# Nanobody design against a bacterial dUTPase

Target, deoxyuridine 5'-triphosphate nucleotidohydrolase: MNNINICITKLPNYKDLPLPKHATQQSAGVDLVAAIENNISIKPGQIELVPAGISIAIPEGFEGQVRPRSGLSFKHGITVINAPGTIDSDYRGEIKVPLINLGNKNFTIERGMRIAQLVIAKYEKIEWNLVDQLHINNSRGDAGFGSTGLKSK

Starting nanobody (VHH): QVQLVESGGGSVQAGGSLRLSCAASGRTFSIDAMAWFRQAPGKERENVAVIILRIGRTYYAESVKGRFTISRDNAKNTVYLQMNSLKPEDTAVYYCAAWRVSFSRGSFNDLKTYWGQGTQVTVSS

Backbone model:
Amino acid sequence: MNNINICITKLPNYKDLPLPKHATQQSAGVDLVAAIENNISIKPGQIELVPAGISIAIPEGFEGQVRPRSGLSFKHGITVINAPGTIDSDYRGEIKVPLINLGNKNFTIERGMRIAQLVIAKYEKIEWNLVDQLHINNSRGDAGFGSTGLKSK
Amino acid sequence: QVQLVESGGGSVQAGGSLRLSCAASGRTFSIDAMAWFRQAPGKERENVAVIILRIGRTYYAESVKGRFTISRDNAKNTVYLQMNSLKPEDTAVYYCAAWRVSFSRGSFNDLKTYWGQGTQVTVSS
Repeated sequence: MNNINICITKLPNYKDLPLPKHATQQSAGVDLVAAIENNISIKPGQIELVPAGISIAIPEGFEGQVRPRSGLSFKHGITVINAPGTIDSDYRGEIKVPLINLGNKNFTIERGMRIAQLVIAKYEKIEWNLVDQLHINNSRGDAGFGSTGLKSK
Repeated sequence: QVQLVESGGGSVQAGGSLRLSCAASGRTFSIDAMAWFRQAPGKERENVAVIILRIGRTYYAESVKGRFTISRDNAKNTVYLQMNSLKPEDTAVYYCAAWRVSFSRGSFNDLKTYWGQGTQVTVSS
């Protein structure tokens, strides 16, 4: 696995918070923290868009994915509404985390709290190769596919 | 960009059931969550149920837990609210809502909320 270099800038609300780091050497993502000045309370069923105080430049061919933290989800019912939240390679705005409270108690977010993780993933662009039939193999064995299935003229 | 149309409202006696539907059209592939809200006369609009579309996780207001079920039909871009054991206190206009989050160029303050026009539910004693 080769490391990928990603330019990152701290926005004014980030101030002296440390740069995102992997939670462990084996973690797929780095922690995003709440770059807020005042606490945010999320009532059950509410959504809050929480600033992470950074902007990044993802290289073409890669995407950013904003994923929930398992601890917040398991213990408090806090998750990322659009998980995995895609950050396109041309996005240069502040990363914000749309958290929803699916629990039954108010949840308070404090400055510097780890609120999500960011994973950088490679993707492949596709080109279609249209065919009349797919070969039947051990992956499925779909007898319902038939000779008349996906044919088009 | 997203249009929501509710249906299935009406009148029912206490203890009865109704099933509300919310059909989404337009840029529906970008919707992250859908919800039902309700507003009774003289009260604030309250969240009744939420479903996160990608993973199917749900939230229910305490007043409806065990009686209401939110679900979706992925093939039809439709979200349902099955309302059982209805009480007069459930009388309200029910609104469908949808949320969309985008991480695109430009300003990132892009949490969009879409609302339907509402459907009346009346539960008589």

The site combined nonpolar strand residues of the target (Ile47, Leu49, Pro98, Ile100) with loops carrying Pro44, Ile81, Asn82, Asp88, Tyr91 and Leu102. Residues are numbered sequentially along each chain, without an antibody scheme. Each step made swaps in the binder and was compared with the parent, the best design up to then. Every structure, gain, loss and tie described here was computed, and none was measured.

1. V101I+S104T+R105K changed CDR3. Val101 had packed against target Asn82 and Pro98, Ser104 had grazed Tyr91, and Arg105 had formed a salt bridge with Asp90. With these swaps installed, the binder was predicted to be about equivalent, and the parent stayed. Ile101 touched target Ile81 and Pro98, while Lys105 lost the bridge. Binder Asp32 gained a hydrogen bond to target Asn82, which may have offset the loss.

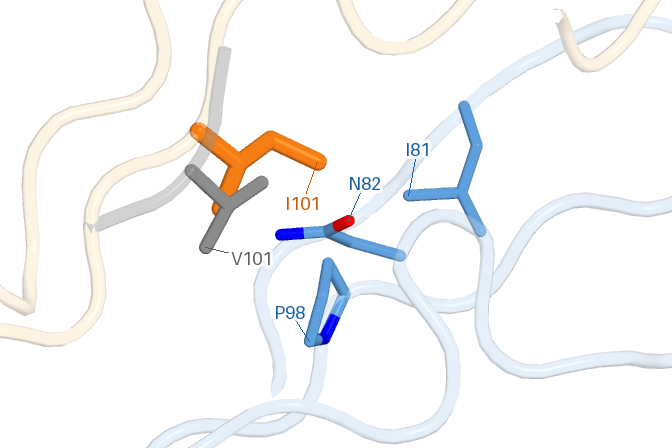
V101I beside target Ile81, Asn82 and Pro98, with the old side chain gray, the new one orange and target residues blue. Only one of the repeated predictions is pictured each time, with dashes for its possible hydrogen bonds; only those that persist from model to model count as bonds in the text.

2. T58V+Y59L altered CDR2, where Thr58 had no steady contact and Tyr59 lay against target Pro44, Gly45 and Leu102. The predicted hold on the target stayed about level, and neither swap was kept. Val58 made no lasting contact either, and Leu59 retained only target Leu102. That nonpolar contact was apparently enough in this setting.

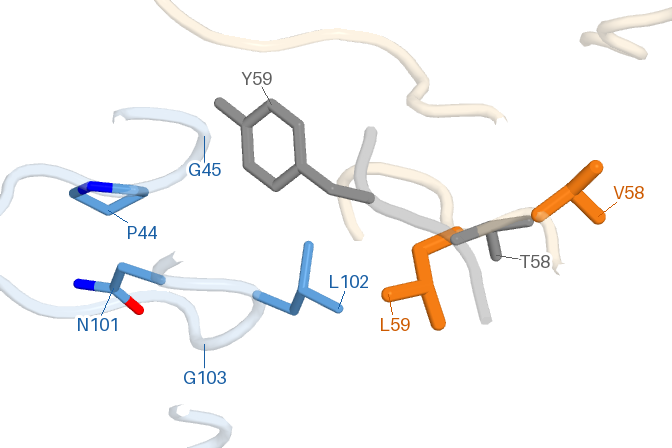
T58V+Y59L near target Pro44, Gly45 and Leu102.

3. T58P+W99L+F103R+N109L spanned CDR2 and CDR3. Thr58 had been free of the target, Trp99 had touched its Ile47 and Ile81, Phe103 its Val66, Thr86 and Ile87, and Asn109 had skimmed Leu49 and Lys96. The set weakened predicted binding and was dropped. The variant could not be placed reliably on the target. Removing two aromatic rings may have cost packing, but no single swap could be blamed.

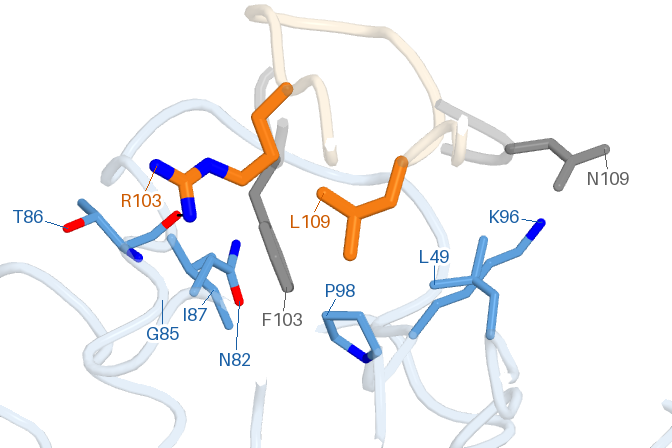
F103R+N109L near target Leu49, Thr86, Ile87 and Lys96.

4. Y59T removed the CDR2 ring that rested on target Pro44, Gly45 and Leu102. For this binder the swap was computed to be roughly neutral, so the parent stood. Thr59 packed against target Leu102 and hydrogen-bonded to its backbone. In the binder's framework, Glu44 gained a salt bridge to target Lys43 and Asn47 reached target Pro44, plausibly making up for the ring.

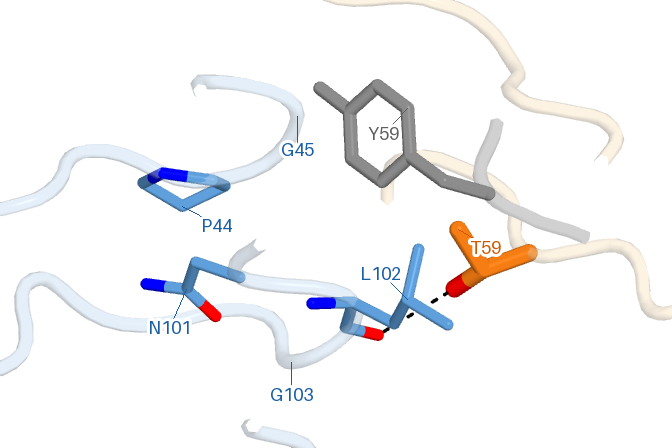
Y59T beside target Pro44, Gly45 and Leu102.

5. I52P replaced a CDR2 residue that only brushed target Thr79, Ile81, Ile100 and Leu102. The variant was expected to bind more tightly than the parent, and took its place. Pro52 packed against target Leu102, binder Ile55 settled onto target Ile81, and binder Arg57 hydrogen-bonded to the Leu102 backbone. The compact ring seemed to seat CDR2 better on this nonpolar patch.

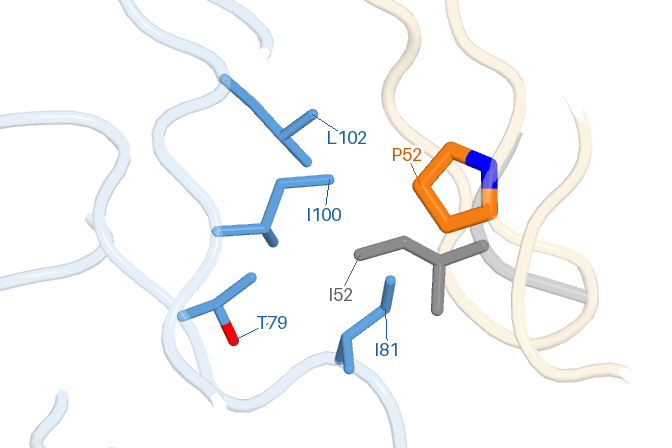
I52P among target Thr79, Ile81, Ile100 and Leu102.

6. D32L+S104R changed Asp32 in CDR1, which lay against target Asn82, and Ser104 in CDR3, which grazed Asp88 and Tyr91. The variant's modelled grip was far looser, and it was discarded. No dependable pose emerged. Both swaps added bulk and leucine removed a polar group, so crowding or a poor match to target Asn82 was possible.

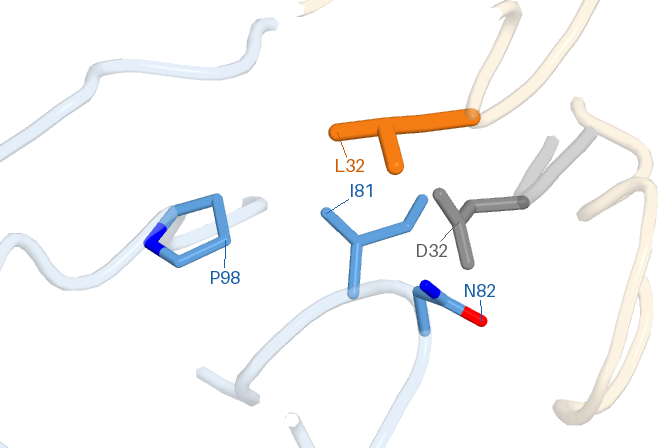
D32L near target Ile81, Asn82 and Pro98.

7. Y59L was tried alone in the Pro52 parent, where Tyr59 covered target Pro44 and Gly45. With it installed, the binder was predicted to be inferior, and tyrosine stayed. Leu59 moved to target Leu102 and Gly103. Binder Asn47 and Arg57 lost their hydrogen bonds to the target backbone, and binder Ile55 left Ile81. Since leucine was tolerated in step 2, its cost probably depended on the surrounding CDR2 residues.

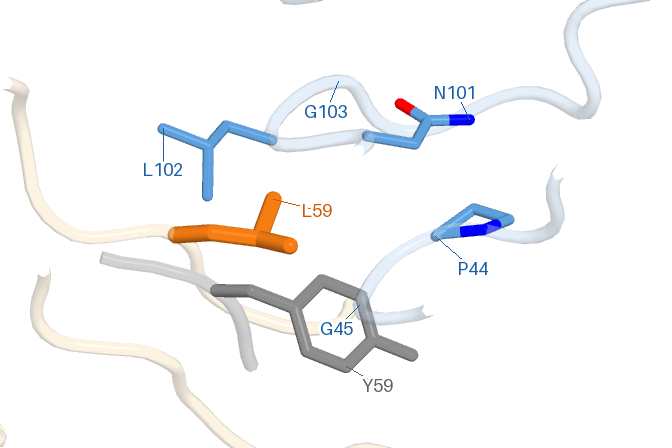
Y59L beside target Pro44, Gly45, Leu102 and Gly103.

8. I55L+F103D+L111D changed Ile55, which touched target Ile81, Phe103, which now lay against Tyr91 and Lys96, and Leu111, which rested on Ile47. The predicted hold loosened sharply, and the set was rejected. The binder's position was left uncertain. Burying a carboxylate against a nonpolar residue such as target Ile47 is generally costly and may have contributed.

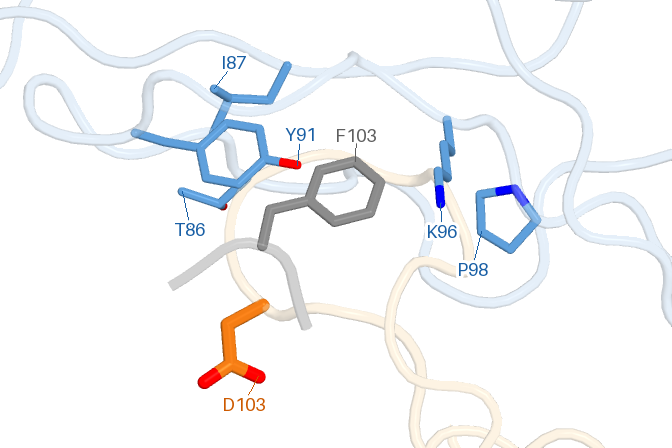
F103D, overlaid on the parent's pose, near target Thr86, Tyr91 and Lys96.

9. D32Q lengthened and neutralized the CDR1 side chain next to target Asn82. It weakened computed binding and was not kept. Gln32 touched target Ile81 instead, and binder Arg105 lost its salt bridge to target Asp90. That bridge had been lost without net cost in step 1, so a poorer fit of the longer side chain was also plausible.

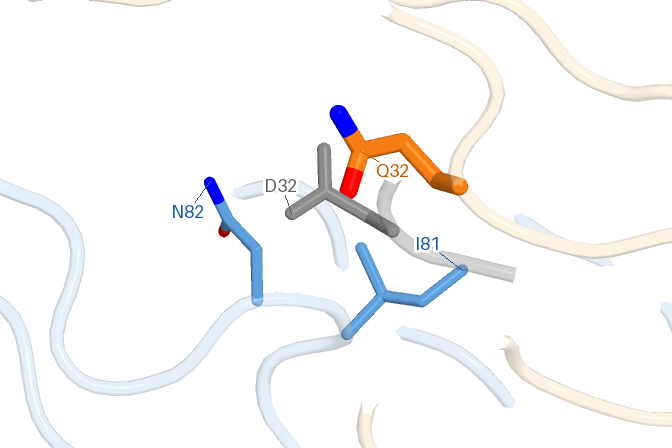
D32Q beside target Ile81 and Asn82.

10. I55E+W99R+R100Q+F108Y altered Ile55 and Trp99, which packed against target Ile81 and Ile47 respectively, and two CDR3 residues without steady contacts. The combination was predicted to hinder binding severely and was set aside. It yielded no trustworthy pose. Charges had replaced two nonpolar partners of target isoleucines, a likely but unisolated cause.

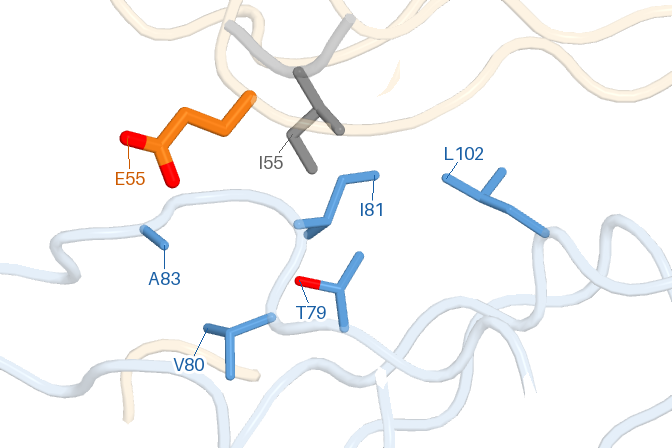
I55E, overlaid on the parent's pose, near target Thr79, Ile81 and Leu102.

11. F108Q+N109L changed adjacent CDR3 residues, neither in steady contact with the target. The variant was expected to bind more tightly and became the parent. Gln108 brushed target Tyr91 and Glu94, while Leu109 packed against Lys96 and made a backbone hydrogen bond to Tyr91. The pair appeared to engage an idle stretch of loop, with leucine suiting the hydrocarbon stem of the lysine.

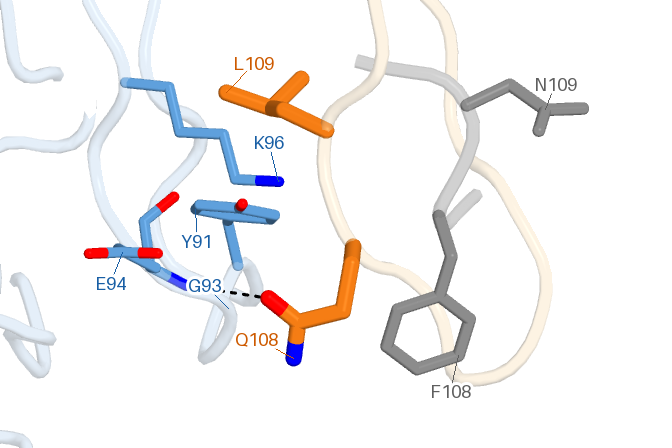
F108Q+N109L near target Tyr91, Glu94 and Lys96, with the old binder overlaid on the new pose.

12. P52N+I55Y+F103L+S107D replaced the partners of target Leu102 (Pro52), Ile81 (Ile55) and Tyr91 (Phe103), along with Ser107, which skimmed Tyr91 and Gly93. The predicted grip was much looser, and the parent remained. With no reliable pose, the cause was unclear. A polar amide and a bulky ring may have fitted poorly on the patch beneath CDR2.

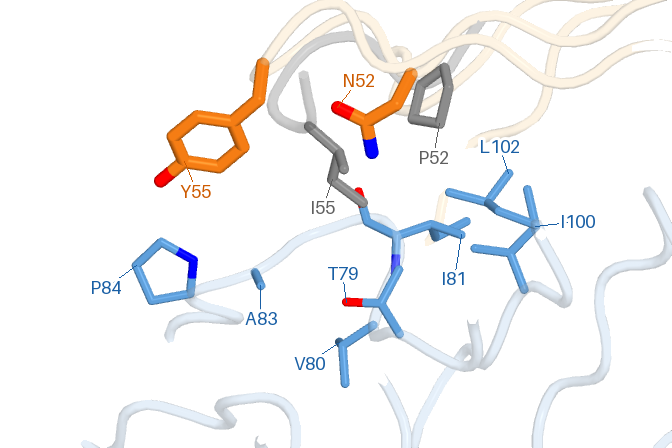
P52N+I55Y, overlaid on the parent's pose, near target Ile81, Ile100 and Leu102.

13. D32E+A33T+F103L+L109G changed CDR1 and CDR3. Asp32 had touched target Ile81 and Asn82, Ala33 nothing steadily, Phe103 Tyr91, and Leu109 both Tyr91 and Lys96. With these installed, the binder was modelled as far inferior and was dropped. Its placement was uncertain. Glycine removed the side chain that met target Lys96 and glutamate lengthened position 32, either of which could have mattered.

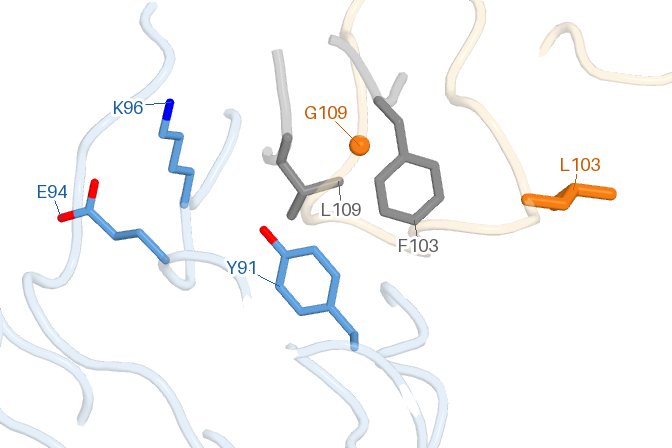
F103L+L109G near target Tyr91, Glu94 and Lys96.

14. R54V+R57H+L109I replaced Arg54, which grazed target Asn82 and Ala83, Arg57, which packed against Leu102 and bonded to its backbone, and Leu109, the partner of Tyr91 and Lys96. The computed hold loosened greatly, and nothing was carried forward. No convincing pose was found. Histidine may have lacked arginine's reach, although the other swaps could also have been responsible.

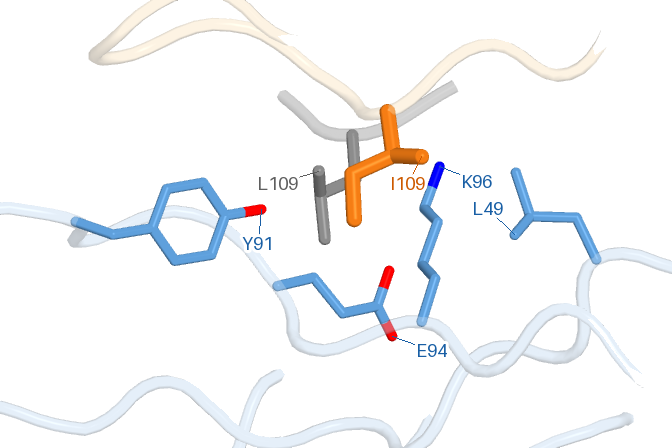
L109I near target Leu49, Tyr91 and Lys96.

15. R57S+L109F again changed Arg57, on target Leu102, and Leu109, on target Tyr91 and Lys96. The pair greatly weakened predicted binding and was rejected. Ser57 only grazed target Leu102, and Phe109 packed against Leu49 and Lys96, with neither keeping its predecessor's hydrogen bond. Binder Asn47 lost its bond to target Gly45, and binder Ile55 left Ile81. The losses suggested that CDR2 and the nearby framework had become less well seated.

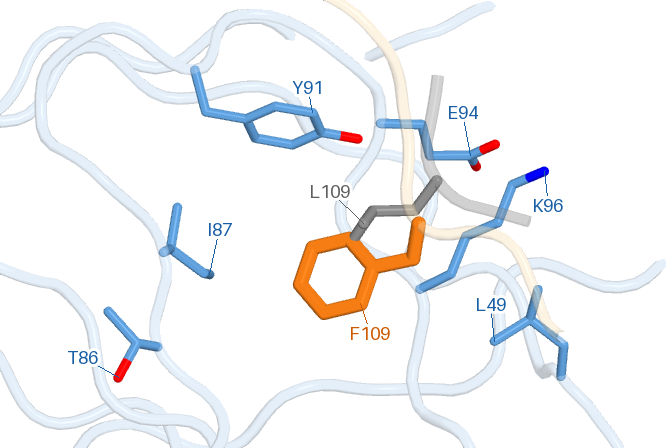
L109F near target Leu49, Tyr91 and Lys96.

16. D32N+W99H+D110E changed Asp32, against target Ile81 and Asn82, Trp99, against Ile47, and Asp110, which brushed Leu49. The set was predicted to help binding and became the parent. Asn32 kept target Ile81, His99 kept Ile47 and Glu110 still brushed Leu49, while binder Leu109 lost its bond to Tyr91. These contacts did not explain the gain. Shedding a charge beside target Ile81 without adding length was one possibility.

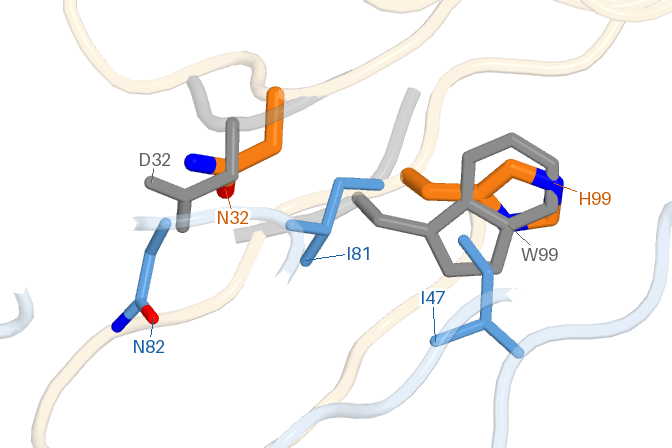
D32N+W99H beside target Ile47, Ile81 and Asn82.

17. R57H+T58L+L111Y replaced Arg57, still bonded to the backbone of target Leu102, Thr58, which grazed that residue, and Leu111, which packed against Ile47 and Leu49. The variant was expected to bind far more weakly and was discarded. It had no credible pose. Shortening Arg57 was again suspect, and tyrosine may have been too large at position 111.

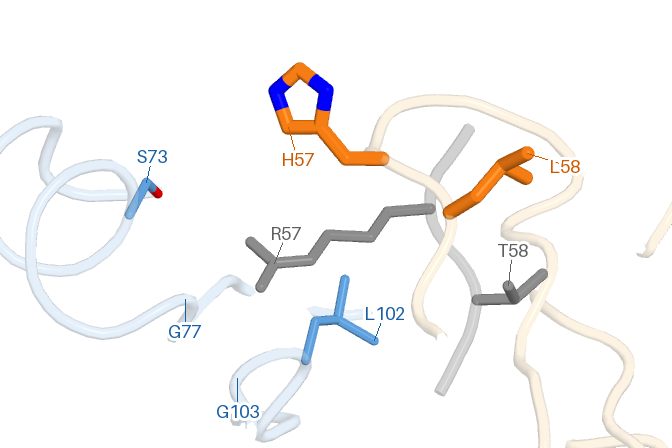
R57H+T58L near target Ser73, Leu102 and Gly103.

18. P52L+F103K+S107G+L111V changed Pro52 on target Leu102, Phe103 on Tyr91, Ser107 at the edge of Tyr91 and Gly93, and Leu111 on Ile47 and Leu49. The predicted grip was tighter, and all four were kept. Leu52 and Val111 preserved their nonpolar contacts, while Lys103 formed a salt bridge with target Asp88 and a hydrogen bond to the Thr86 backbone. The pose shifted, bringing binder Phe37 onto target Gly45 and Gln46, and binder Asn47 and Arg57 lost their bonds to the target backbone. The charge pairing and framework packing probably outweighed those losses, though no swap was tested alone.

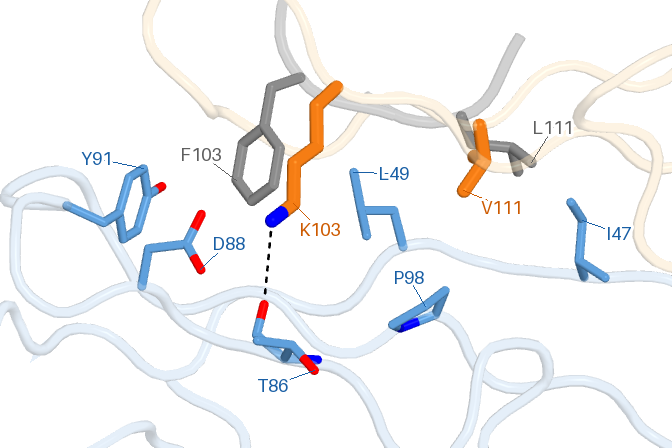
F103K+L111V near target Ile47, Leu49, Thr86 and Asp88.

The best design overall came from step 18: QVQLVESGGGSVQAGGSLRLSCAASGRTFSINAMAWFRQAPGKERENVAVILLRIGRTYYAESVKGRFTISRDNAKNTVYLQMNSLKPEDTAVYYCAAHRVSKSRGGQLEVKTYWGQGTQVTVSS

It differed from the start by D32N+I52L+W99H+F103K+S107G+F108Q+N109L+D110E+L111V. It was predicted to bind far better, with a confidently modelled interface.

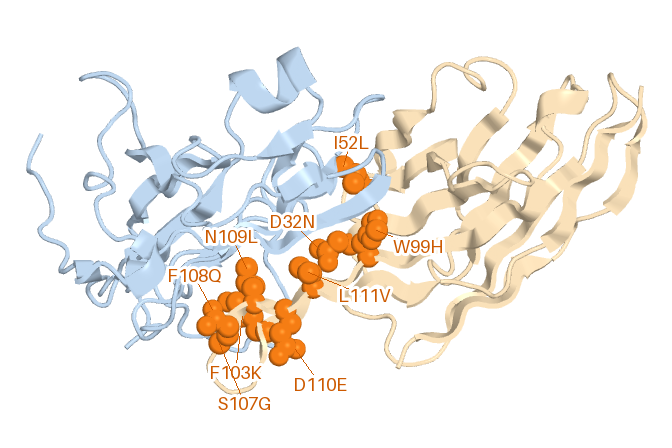
The final complex, with the target pale blue, the binder pale orange and side chains that differ from the start as orange spheres.

The predictions favored nonpolar cover for the target's exposed aliphatic residues. Target Leu102 was met by binder Val50, Leu52 and Tyr59, and proline also served at position 52. Target Ile47 and Leu49 suited leucine or valine at 111, and Pro98 was covered by binder Val101 and Leu109. Short, neutral Asn32 sat against target Ile81, and Gln108 against Lys96.

The favored polar contacts had specific partners. Binder Lys103 paired with target Asp88 and the Thr86 backbone, and binder His99 bonded to the Gly45 backbone while resting on Ile47. The framework contributed too, with Glu44 bridging to target Lys43, Glu62 making a backbone hydrogen bond to Asn104, and Phe37 and Asn47 packing along target Pro44 to Gln46.

The predictions disfavored glutamine at 32 and, in the Pro52 parent, leucine at 59. Evidence from combined swaps alone also argued against replacing Ile55 or Arg57, adding bulk at 32, and putting charges against the target's isoleucines from positions 55, 99 or 111.